The target is a DUF1987 domain-containing protein from a Bacteroidales bacterium.

Target sequence: MEHIVSAGNMKTPWVNLDPEKGLIELGGRSIPENTESVYRPLIEWLEEYIAAPKDTTTVRVDFEYFNSSSAKYLIRFLEYFTNIRDNGKEVIINWYYDDDELLEYGEDFQDVLEMKFNFFPAKEFKKF

Starting nanobody: QVQLQESGGGLVQAGGSLRLSCAGSGRTDSINRMAWFRQAPGKEREFVSSISWSSGRTVYRDSVKGRFTIARDNAANAVYLQMNSLKPEDTAVYYCAAIVDYVPYGYWGQGTQVTVSS

This is the structural model for those sequences.
């Protein structure tokens, strides 16, 4: 499997999908003009990863902002980790938030997926 | 909704070949990936092979690589597993499964028995 790395931009998330470490990270901003074209390759990568996942898979979700169309794909992306857990492998989901709206999204996704997330306030803000 | 039906299982001597088929019906326009899994008696179900519906990219379990070939026919909504150089340890019930509308393996066939005798 390939290791996918993307820096993202003002409209698309940064991504690090490392199959050798079982490390799945994404964040930044997600307001793409074509949401499916951004998320479909990531979900296809997960389709292959879940066939033979590492004993521990660590997920970092670290968004500044995402729109409602991205939220639809993000929950589908996260649902793949319930498949890993259901097959007896460990999954750790770390959800970072810098405001109450992002925290609420994480709590809602945790409830819908029936899966434990760890919640972290985002990195300390630089004073302006 | 998607329905999946396997066929082509049977009894074969070691070193022989079988070809499994899985036909999909219903709302097949949202298929992302089709896969074969297998389960031997007393063992956990295990992944065998998958193929992406859009790209045709394939994945194989290491123990079947080079012996098994997965193929798709998008027009027929079907996937095939050509199994060559069969070994007794390949004996299992083989299941077809699908990822549809980004839901991981929500649809399964009934399974087809493959028995490889020495």
């Amino acid at each position: 499997m390939e290791h996918i790395v993307s820096a993202g931009n003002m409209k698309t998330p940064w991504v690090n999908l490392d199959p050798e470490k079982g490390l799945i990270e994404l964040g930044g901003r997600s307001i793409p003009e074509n949401t499916e074209s951004v998320y479909r390759p990531l979900i296809e990568w997960l389709e292959e990863y879940i066939a033979a996942p590492k004993d521990t898979t660590t997920v970092r979700v670290d968004f500044e902002y995402f729109n409602s169309s991205s939220a639809k794909y993000l929950i589908r992306f996260l649902e793949y980790f319930t498949n890993i857990r259901d097959n007896g492998k460990e999954v750790i989901i770390n959800w970072y938030y810098d405001d109450d709206e992002l925290l609420e999204y994480g709590e809602d996704f945790q409830d819908v997926l029936e899966m434990k997330f760890n919640f972290f306030p985002a990195k300390e803000f630089k004073k302006f | 909704q998607v329905q999946l039906q396997e066929s082509g299982g049977g009894l074969v001597q070691a070193g022989g070949s079988l070809r499994l088929s899985c036909a999909g019906s219903g709302r097949t326009d949202s298929i992302n990936r089709m896969a074969w899994f297998r389960q031997a008696p007393g063992k956990e179900r295990e992944f065998v092979s998958s193929i992406s519906w859009s790209s045709g990219r394939t994945v194989y379990r290491d123990s079947v690589k080079g012996r098994f070939t997965i193929a798709r026919d998008n027009a027929a909504n079907a996937v095939y597993l050509q199994m060559n150089s069969l070994k007794p340890e390949d004996t299992a019930v083989y299941y077809c499964a699908a990822i549809v509308d980004y839901v991981p393996y929500g649809y399964w066939g009934q399974g087809t028995q493959v028995t490889v005798s020495s």

Nothing here has been measured: the structures and all effects on binding are a model's predictions.

## Candidate 1: position 105

Changing the binder's tyrosine 105 to arginine, in CDR3 (numbering runs sequentially along each chain), is strongly disfavored by the calculation. The tyrosine rests against the target's Ile50, whereas the arginine variant cannot be placed reliably on the target. A charged, flexible side chain is probably a poor replacement for a ring covering a hydrophobic residue.

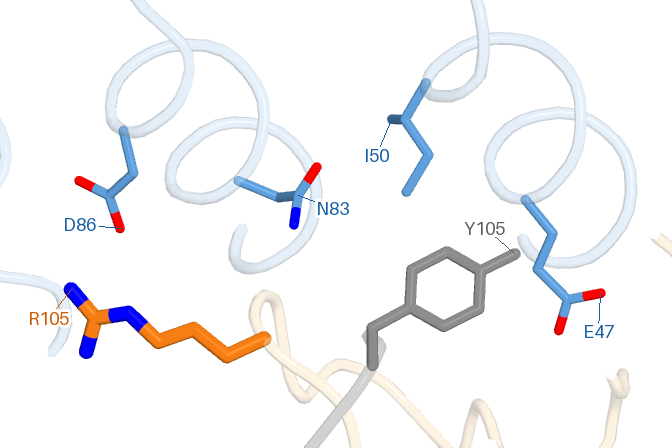
Tyrosine 105 (gray) to arginine (orange), overlaid on the parent pose, with target Glu47, Ile50, Asn83 and Asp86 in blue. Each close-up shows one of several predicted models, with close polar atoms joined by dashes; the text counts only contacts that most of the models share.

## Candidate 2: positions 59 and 102

Valine 59 to glycine in CDR2, together with tyrosine 102 to phenylalanine in CDR3, is disfavored. Glycine gives up nearly all of valine's packing against target Glu48. The ring at 102 keeps target Ile43 and Arg76 and trades Tyr73 for Tyr80.

Elsewhere, binder Ser55 gains a hydrogen bond to target Glu44, but Glu48 loses its salt bridge with binder Arg33 and its packing with binder Arg57. Loosening around Glu48 may be the cost, although the two substitutions cannot be separated.

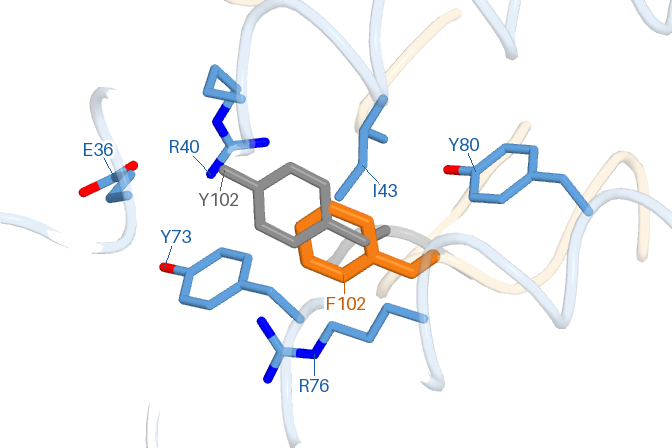
Tyrosine 102 to phenylalanine, among target residues including Ile43, Tyr73, Arg76 and Tyr80.

## Candidate 3: position 101

The calculation strongly disfavors aspartate 101 to tyrosine in CDR3. The aspartate only grazes target Arg76, yet the variant has no dependable binding mode. Losing a negative charge near that arginine could matter, but so slight a contact does not explain the result.

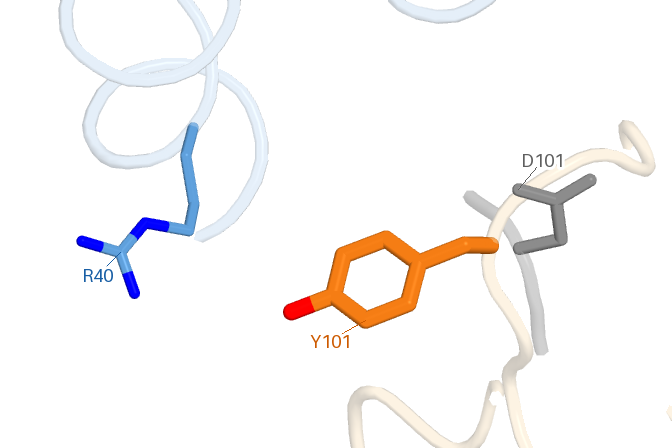
Aspartate 101 to tyrosine, overlaid on the parent pose, with target Arg40.

## Candidate 4: position 104

Proline 104 to glutamine, also in CDR3, is heavily disfavored. Proline lies against target Glu79 and Tyr80, and with glutamine no convincing complex emerges. Because proline both supplies a compact nonpolar surface and restrains the backbone, the substitution may cost loop shape as well as packing.

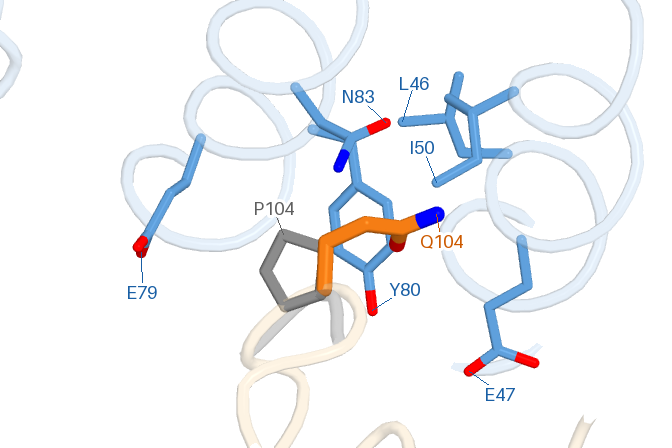
Proline 104 to glutamine, superposed on the parent pose, with target residues including Glu79, Tyr80 and Asn83.

## Candidate 5: positions 33 and 59

Pairing arginine 33 to valine in CDR1 with valine 59 to tyrosine in CDR2 is strongly disfavored. In the parent sequence, Arg33 packs against target Glu47 and forms salt bridges with Glu47 and Glu48, while Val59 touches Glu48. The variant's placement is uncertain. Lost charge pairing, crowding at 59, or both could be responsible.

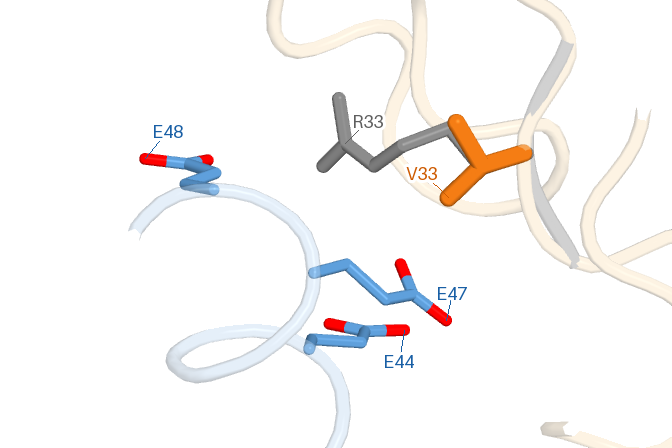
Arginine 33 to valine, overlaid on the parent pose, with target Glu44, Glu47 and Glu48.

## Candidate 6: position 99

Isoleucine 99 to tyrosine in CDR3 is disfavored by a wide margin. The isoleucine fits against target Glu47 and Tyr80, and the model cannot dock the tyrosine variant with confidence. A long, rigid ring plausibly does not fit a space suited to a branched aliphatic group.

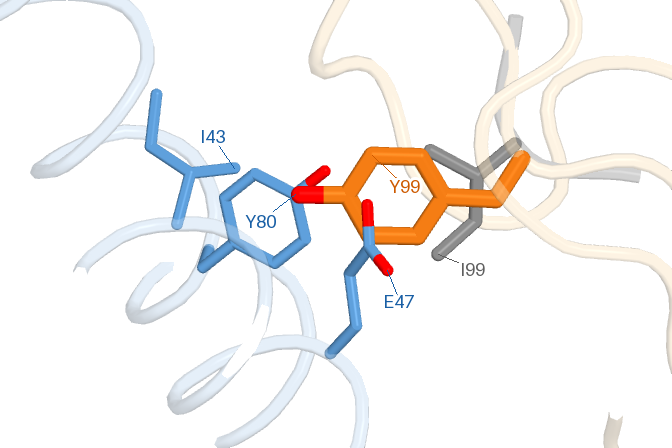
Isoleucine 99 to tyrosine, laid onto the parent pose, with target Ile43, Glu47 and Tyr80.

## Candidate 7: position 33

The calculation strongly disfavors arginine 33 to asparagine in CDR1. The arginine's salt bridges to target Glu47 and Glu48 give way to a complex too uncertain to interpret. Asparagine can form hydrogen bonds but is short and neutral, which suggests that this acidic patch needs reach and positive charge as well as polarity.

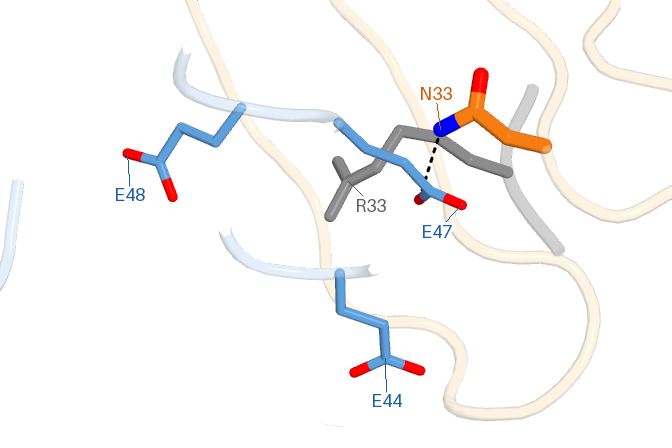
Arginine 33 to asparagine, with target Glu44, Glu47 and Glu48.

## Candidate 8: positions 57 and 105

Arginine 57 to glutamate in CDR2, combined with tyrosine 105 to valine in CDR3, is heavily disfavored. The parent's Arg57 forms a salt bridge with target Glu48 and its Tyr105 covers target Ile50; the variant finds no reliable orientation. One substitution would bring like charges together and the other would shrink a packing surface, so either could do the damage.

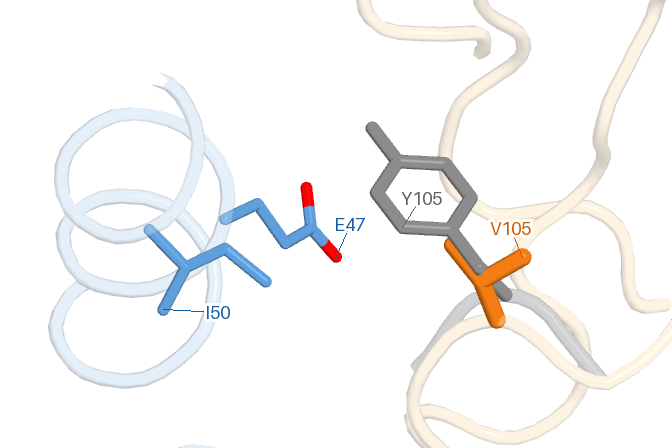
Tyrosine 105 to valine, overlaid on the parent pose, with target Glu47 and Ile50.

## Candidate 9: position 103

Valine 103 to tryptophan in CDR3 is strongly disfavored by the calculation. Valine makes only glancing contact with target Glu79, and enlarging it leaves no trustworthy docked structure. The contacts offer little explanation, though the bulky indole might disturb the loop between binder Tyr102 and Pro104.

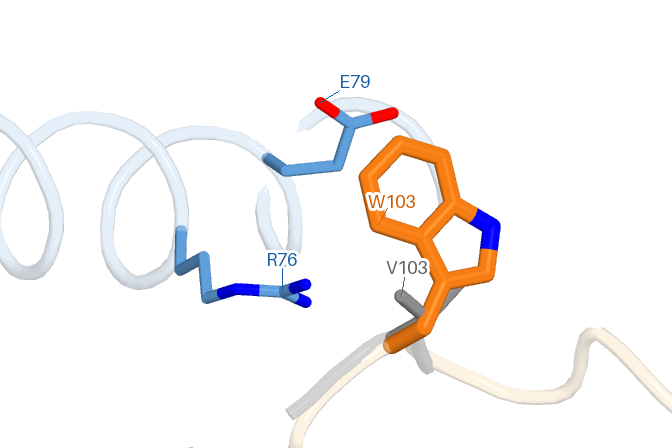
Valine 103 to tryptophan, with target Arg76 and Glu79.

## Candidate 10: positions 57 and 102

The calculation disfavors arginine 57 to asparagine together with tyrosine 102 to phenylalanine. Binder position 57 loses its salt bridge and packing with target Glu48 and merely brushes Glu44. Binder Arg33 also loses its bridge to Glu48, while Phe102 again exchanges target Tyr73 for Tyr80.

This echoes the loosening around Glu48 in candidate 2. Both candidates also carry the phenylalanine, however, so neither pins down the cause.

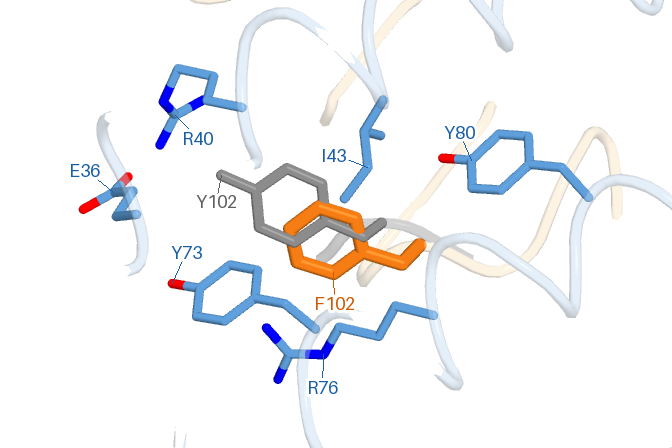
Tyrosine 102 to phenylalanine, with target residues including Ile43, Tyr73, Arg76 and Tyr80.

## Candidate 11: position 57

Arginine 57 to lysine in CDR2 is favored by the calculation, and this candidate replaces the starting design as the parent sequence. Lysine keeps the salt bridge to target Glu48, here without arginine's packing against it. Taken with the glutamate and asparagine candidates, this suggests that positive charge is the useful feature at 57. The contacts do not show why lysine is preferred to arginine.

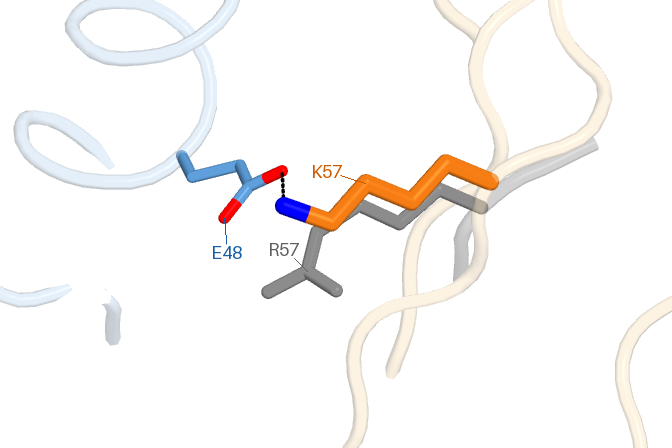
Arginine 57 to lysine, with target Glu48.

## Candidate 12: position 102

Tyrosine 102 to histidine in CDR3 is strongly disfavored relative to the new parent sequence. There, tyrosine lies against target Ile43 and Arg76. Histidine stays against Arg76 and adds a hydrogen bond to it, but loses Ile43. The smaller, more polar ring apparently sacrifices hydrophobic contact that a hydrogen bond cannot repay.

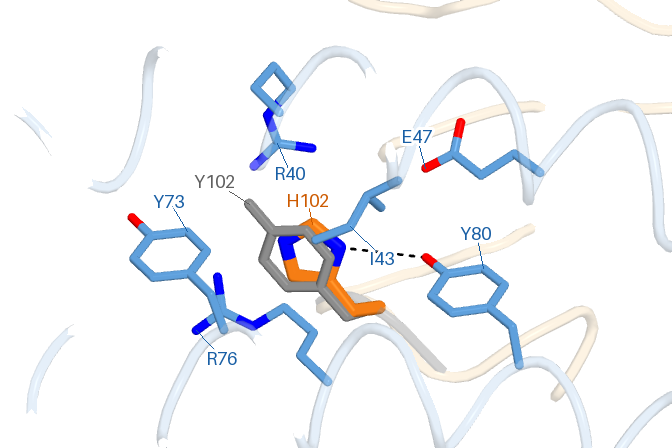
Tyrosine 102 to histidine, among target residues including Ile43, Arg76 and Tyr80.

## Candidate 13: positions 54 and 55

Serine 54 to tryptophan with serine 55 to lysine, both in CDR2, is disfavored by a wide margin. In the parent sequence Ser54 has no consistent partner, while Ser55 hydrogen-bonds to target Glu44. The variant cannot be positioned with confidence. Lysine might seem a match for glutamate, but its length could spoil a close approach that serine allows. This pair alone cannot show which substitution is at fault.

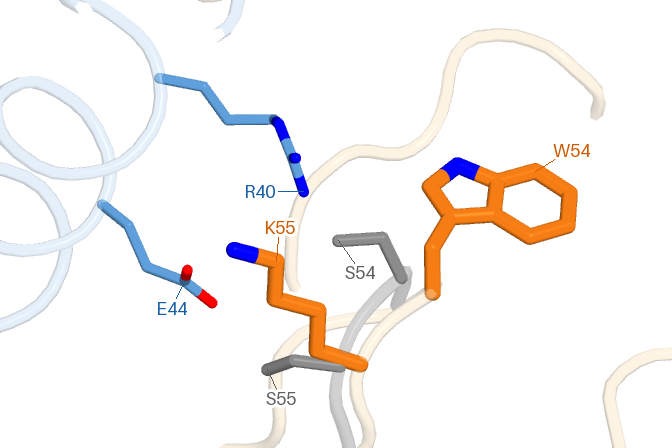
Serine 54 to tryptophan and serine 55 to lysine, overlaid on the parent pose, with target Arg40 and Glu44.

## Candidate 14: position 99

The calculation heavily disfavors isoleucine 99 to asparagine. Isoleucine's packing against target Glu47 and Tyr80 gives way to an ill-defined complex. Asparagine is similar in size but polar, and burying an amide without partners is costly. Together with the tyrosine result, this points to a need for both nonpolar character and compact shape.

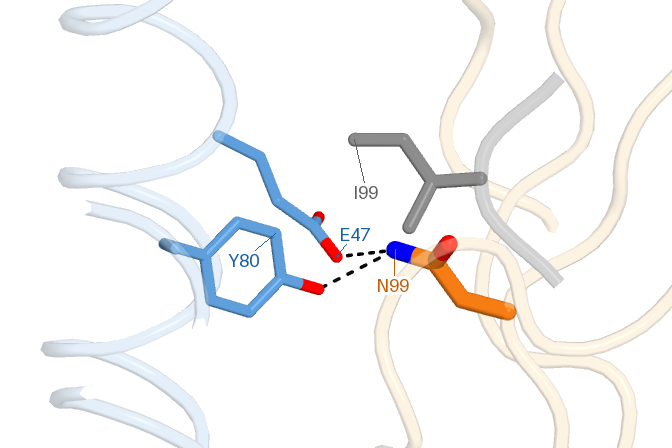
Isoleucine 99 to asparagine, with target Glu47 and Tyr80.

## Candidate 15: position 33

Arginine 33 to tyrosine is strongly disfavored. In the current parent sequence, this CDR1 arginine forms salt bridges with target Glu44, Glu47 and Glu48; with tyrosine, no credible binding mode appears. A large neutral residue thus fares much like the smaller ones, reinforcing the inference that charge matters here.

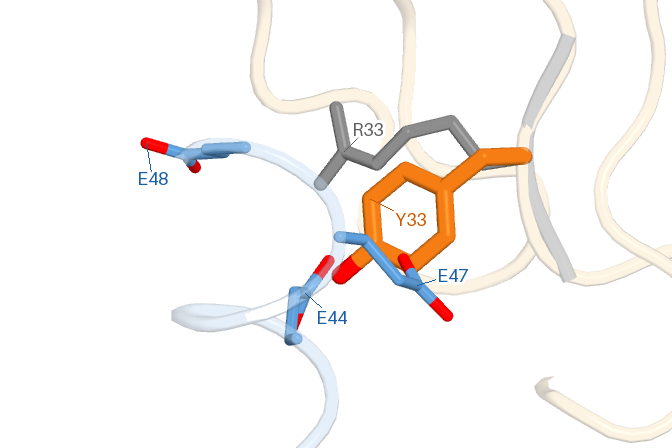
Arginine 33 to tyrosine, superposed on the parent pose, with target Glu44, Glu47 and Glu48.

## Candidate 16: position 54

Serine 54 to tyrosine in CDR2 is favored, and it joins Lys57 in the parent sequence. Where serine has no lasting contact, the ring reaches target Arg40. Aromatic faces pack well against arginine side chains, and this added surface probably accounts for the gain. Binder Arg33 loses its salt bridge to target Glu48 at the same time, so that particular bridge appears dispensable.

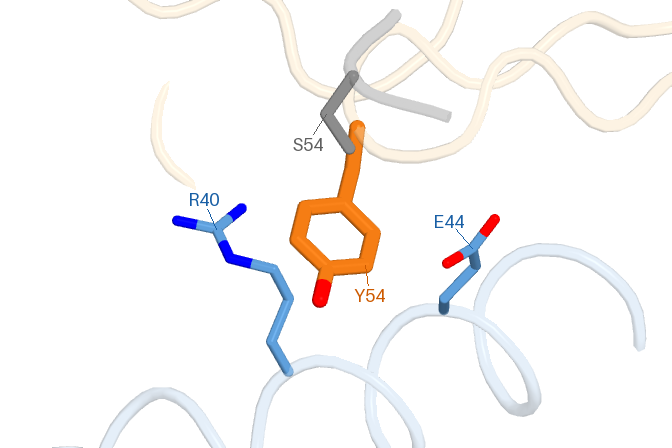
Serine 54 to tyrosine, with target Arg40 and Glu44.

## Candidate 17: positions 54 and 102

Tyrosine 54 to tryptophan together with tyrosine 102 to phenylalanine is favored by the calculation, and both are kept. The larger indole extends from target Arg40 onto Pro41 and Glu44. Binder Phe102 retains target Ile43 and Arg76 and adds Arg40 and Tyr80, while binder Asn32 gains a hydrogen bond to target Glu47.

Broader aromatic packing is a reasonable explanation, but neither substitution can take sole credit. Both residues also occur in disfavored pairs above, so a pair's outcome need not condemn each member.

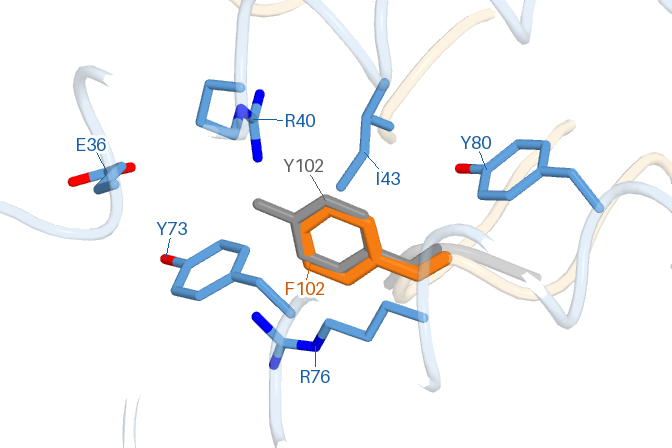
Tyrosine 102 to phenylalanine, among target residues including Arg40, Ile43, Arg76 and Tyr80.

## What the target wants

The best design is candidate 17, which the calculation strongly favors over the start. Its net substitutions are serine 54 to tryptophan, arginine 57 to lysine and tyrosine 102 to phenylalanine.

Final sequence: QVQLQESGGGLVQAGGSLRLSCAGSGRTDSINRMAWFRQAPGKEREFVSSISWWSGKTVYRDSVKGRFTIARDNAANAVYLQMNSLKPEDTAVYYCAAIVDFVPYGYWGQGTQVTVSS

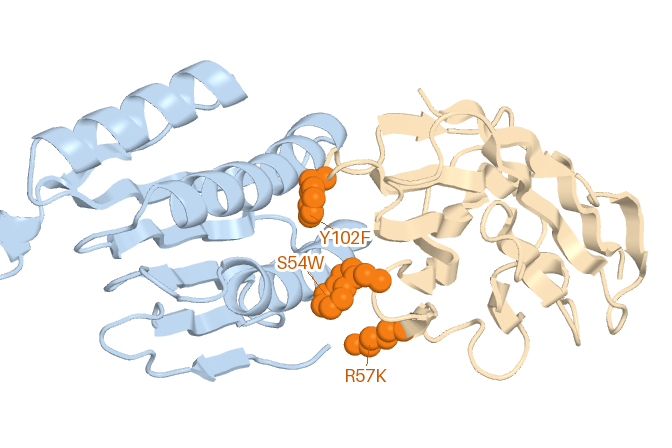
The whole final complex, with the target pale blue, the binder pale orange and its substituted Trp54, Lys57 and Phe102 as orange spheres.

The predictions favor a binder that meets this helical surface with positive charge and well-fitted packing. Opposite target Glu47 and Glu48, they prefer arginine at binder position 33 and lysine at 57, with Val59 packed alongside. Binder Ser52 and Ser55 supply hydrogen bonds to target Glu44 in the final model. An aromatic ring at 54 is favored over serine and covers target Arg40, with the best result coming from tryptophan there alongside phenylalanine at 102.

In CDR3, the predictions favor a compact aliphatic residue at 99 against target Glu47 and Tyr80, a hydrophobic ring at 102 against Ile43 and Arg76, proline at 104 against Glu79 and Tyr80, and tyrosine at 105 over Ile50.

They argue against neutral residues at 33, bulky or polar ones at 99, large aromatics at 101 and 103, histidine at 102, glutamine at 104 and arginine at 105. Removing the positive charge at 57, replacing Val59 and placing lysine at 55 also look unfavorable, although that evidence comes only from paired substitutions.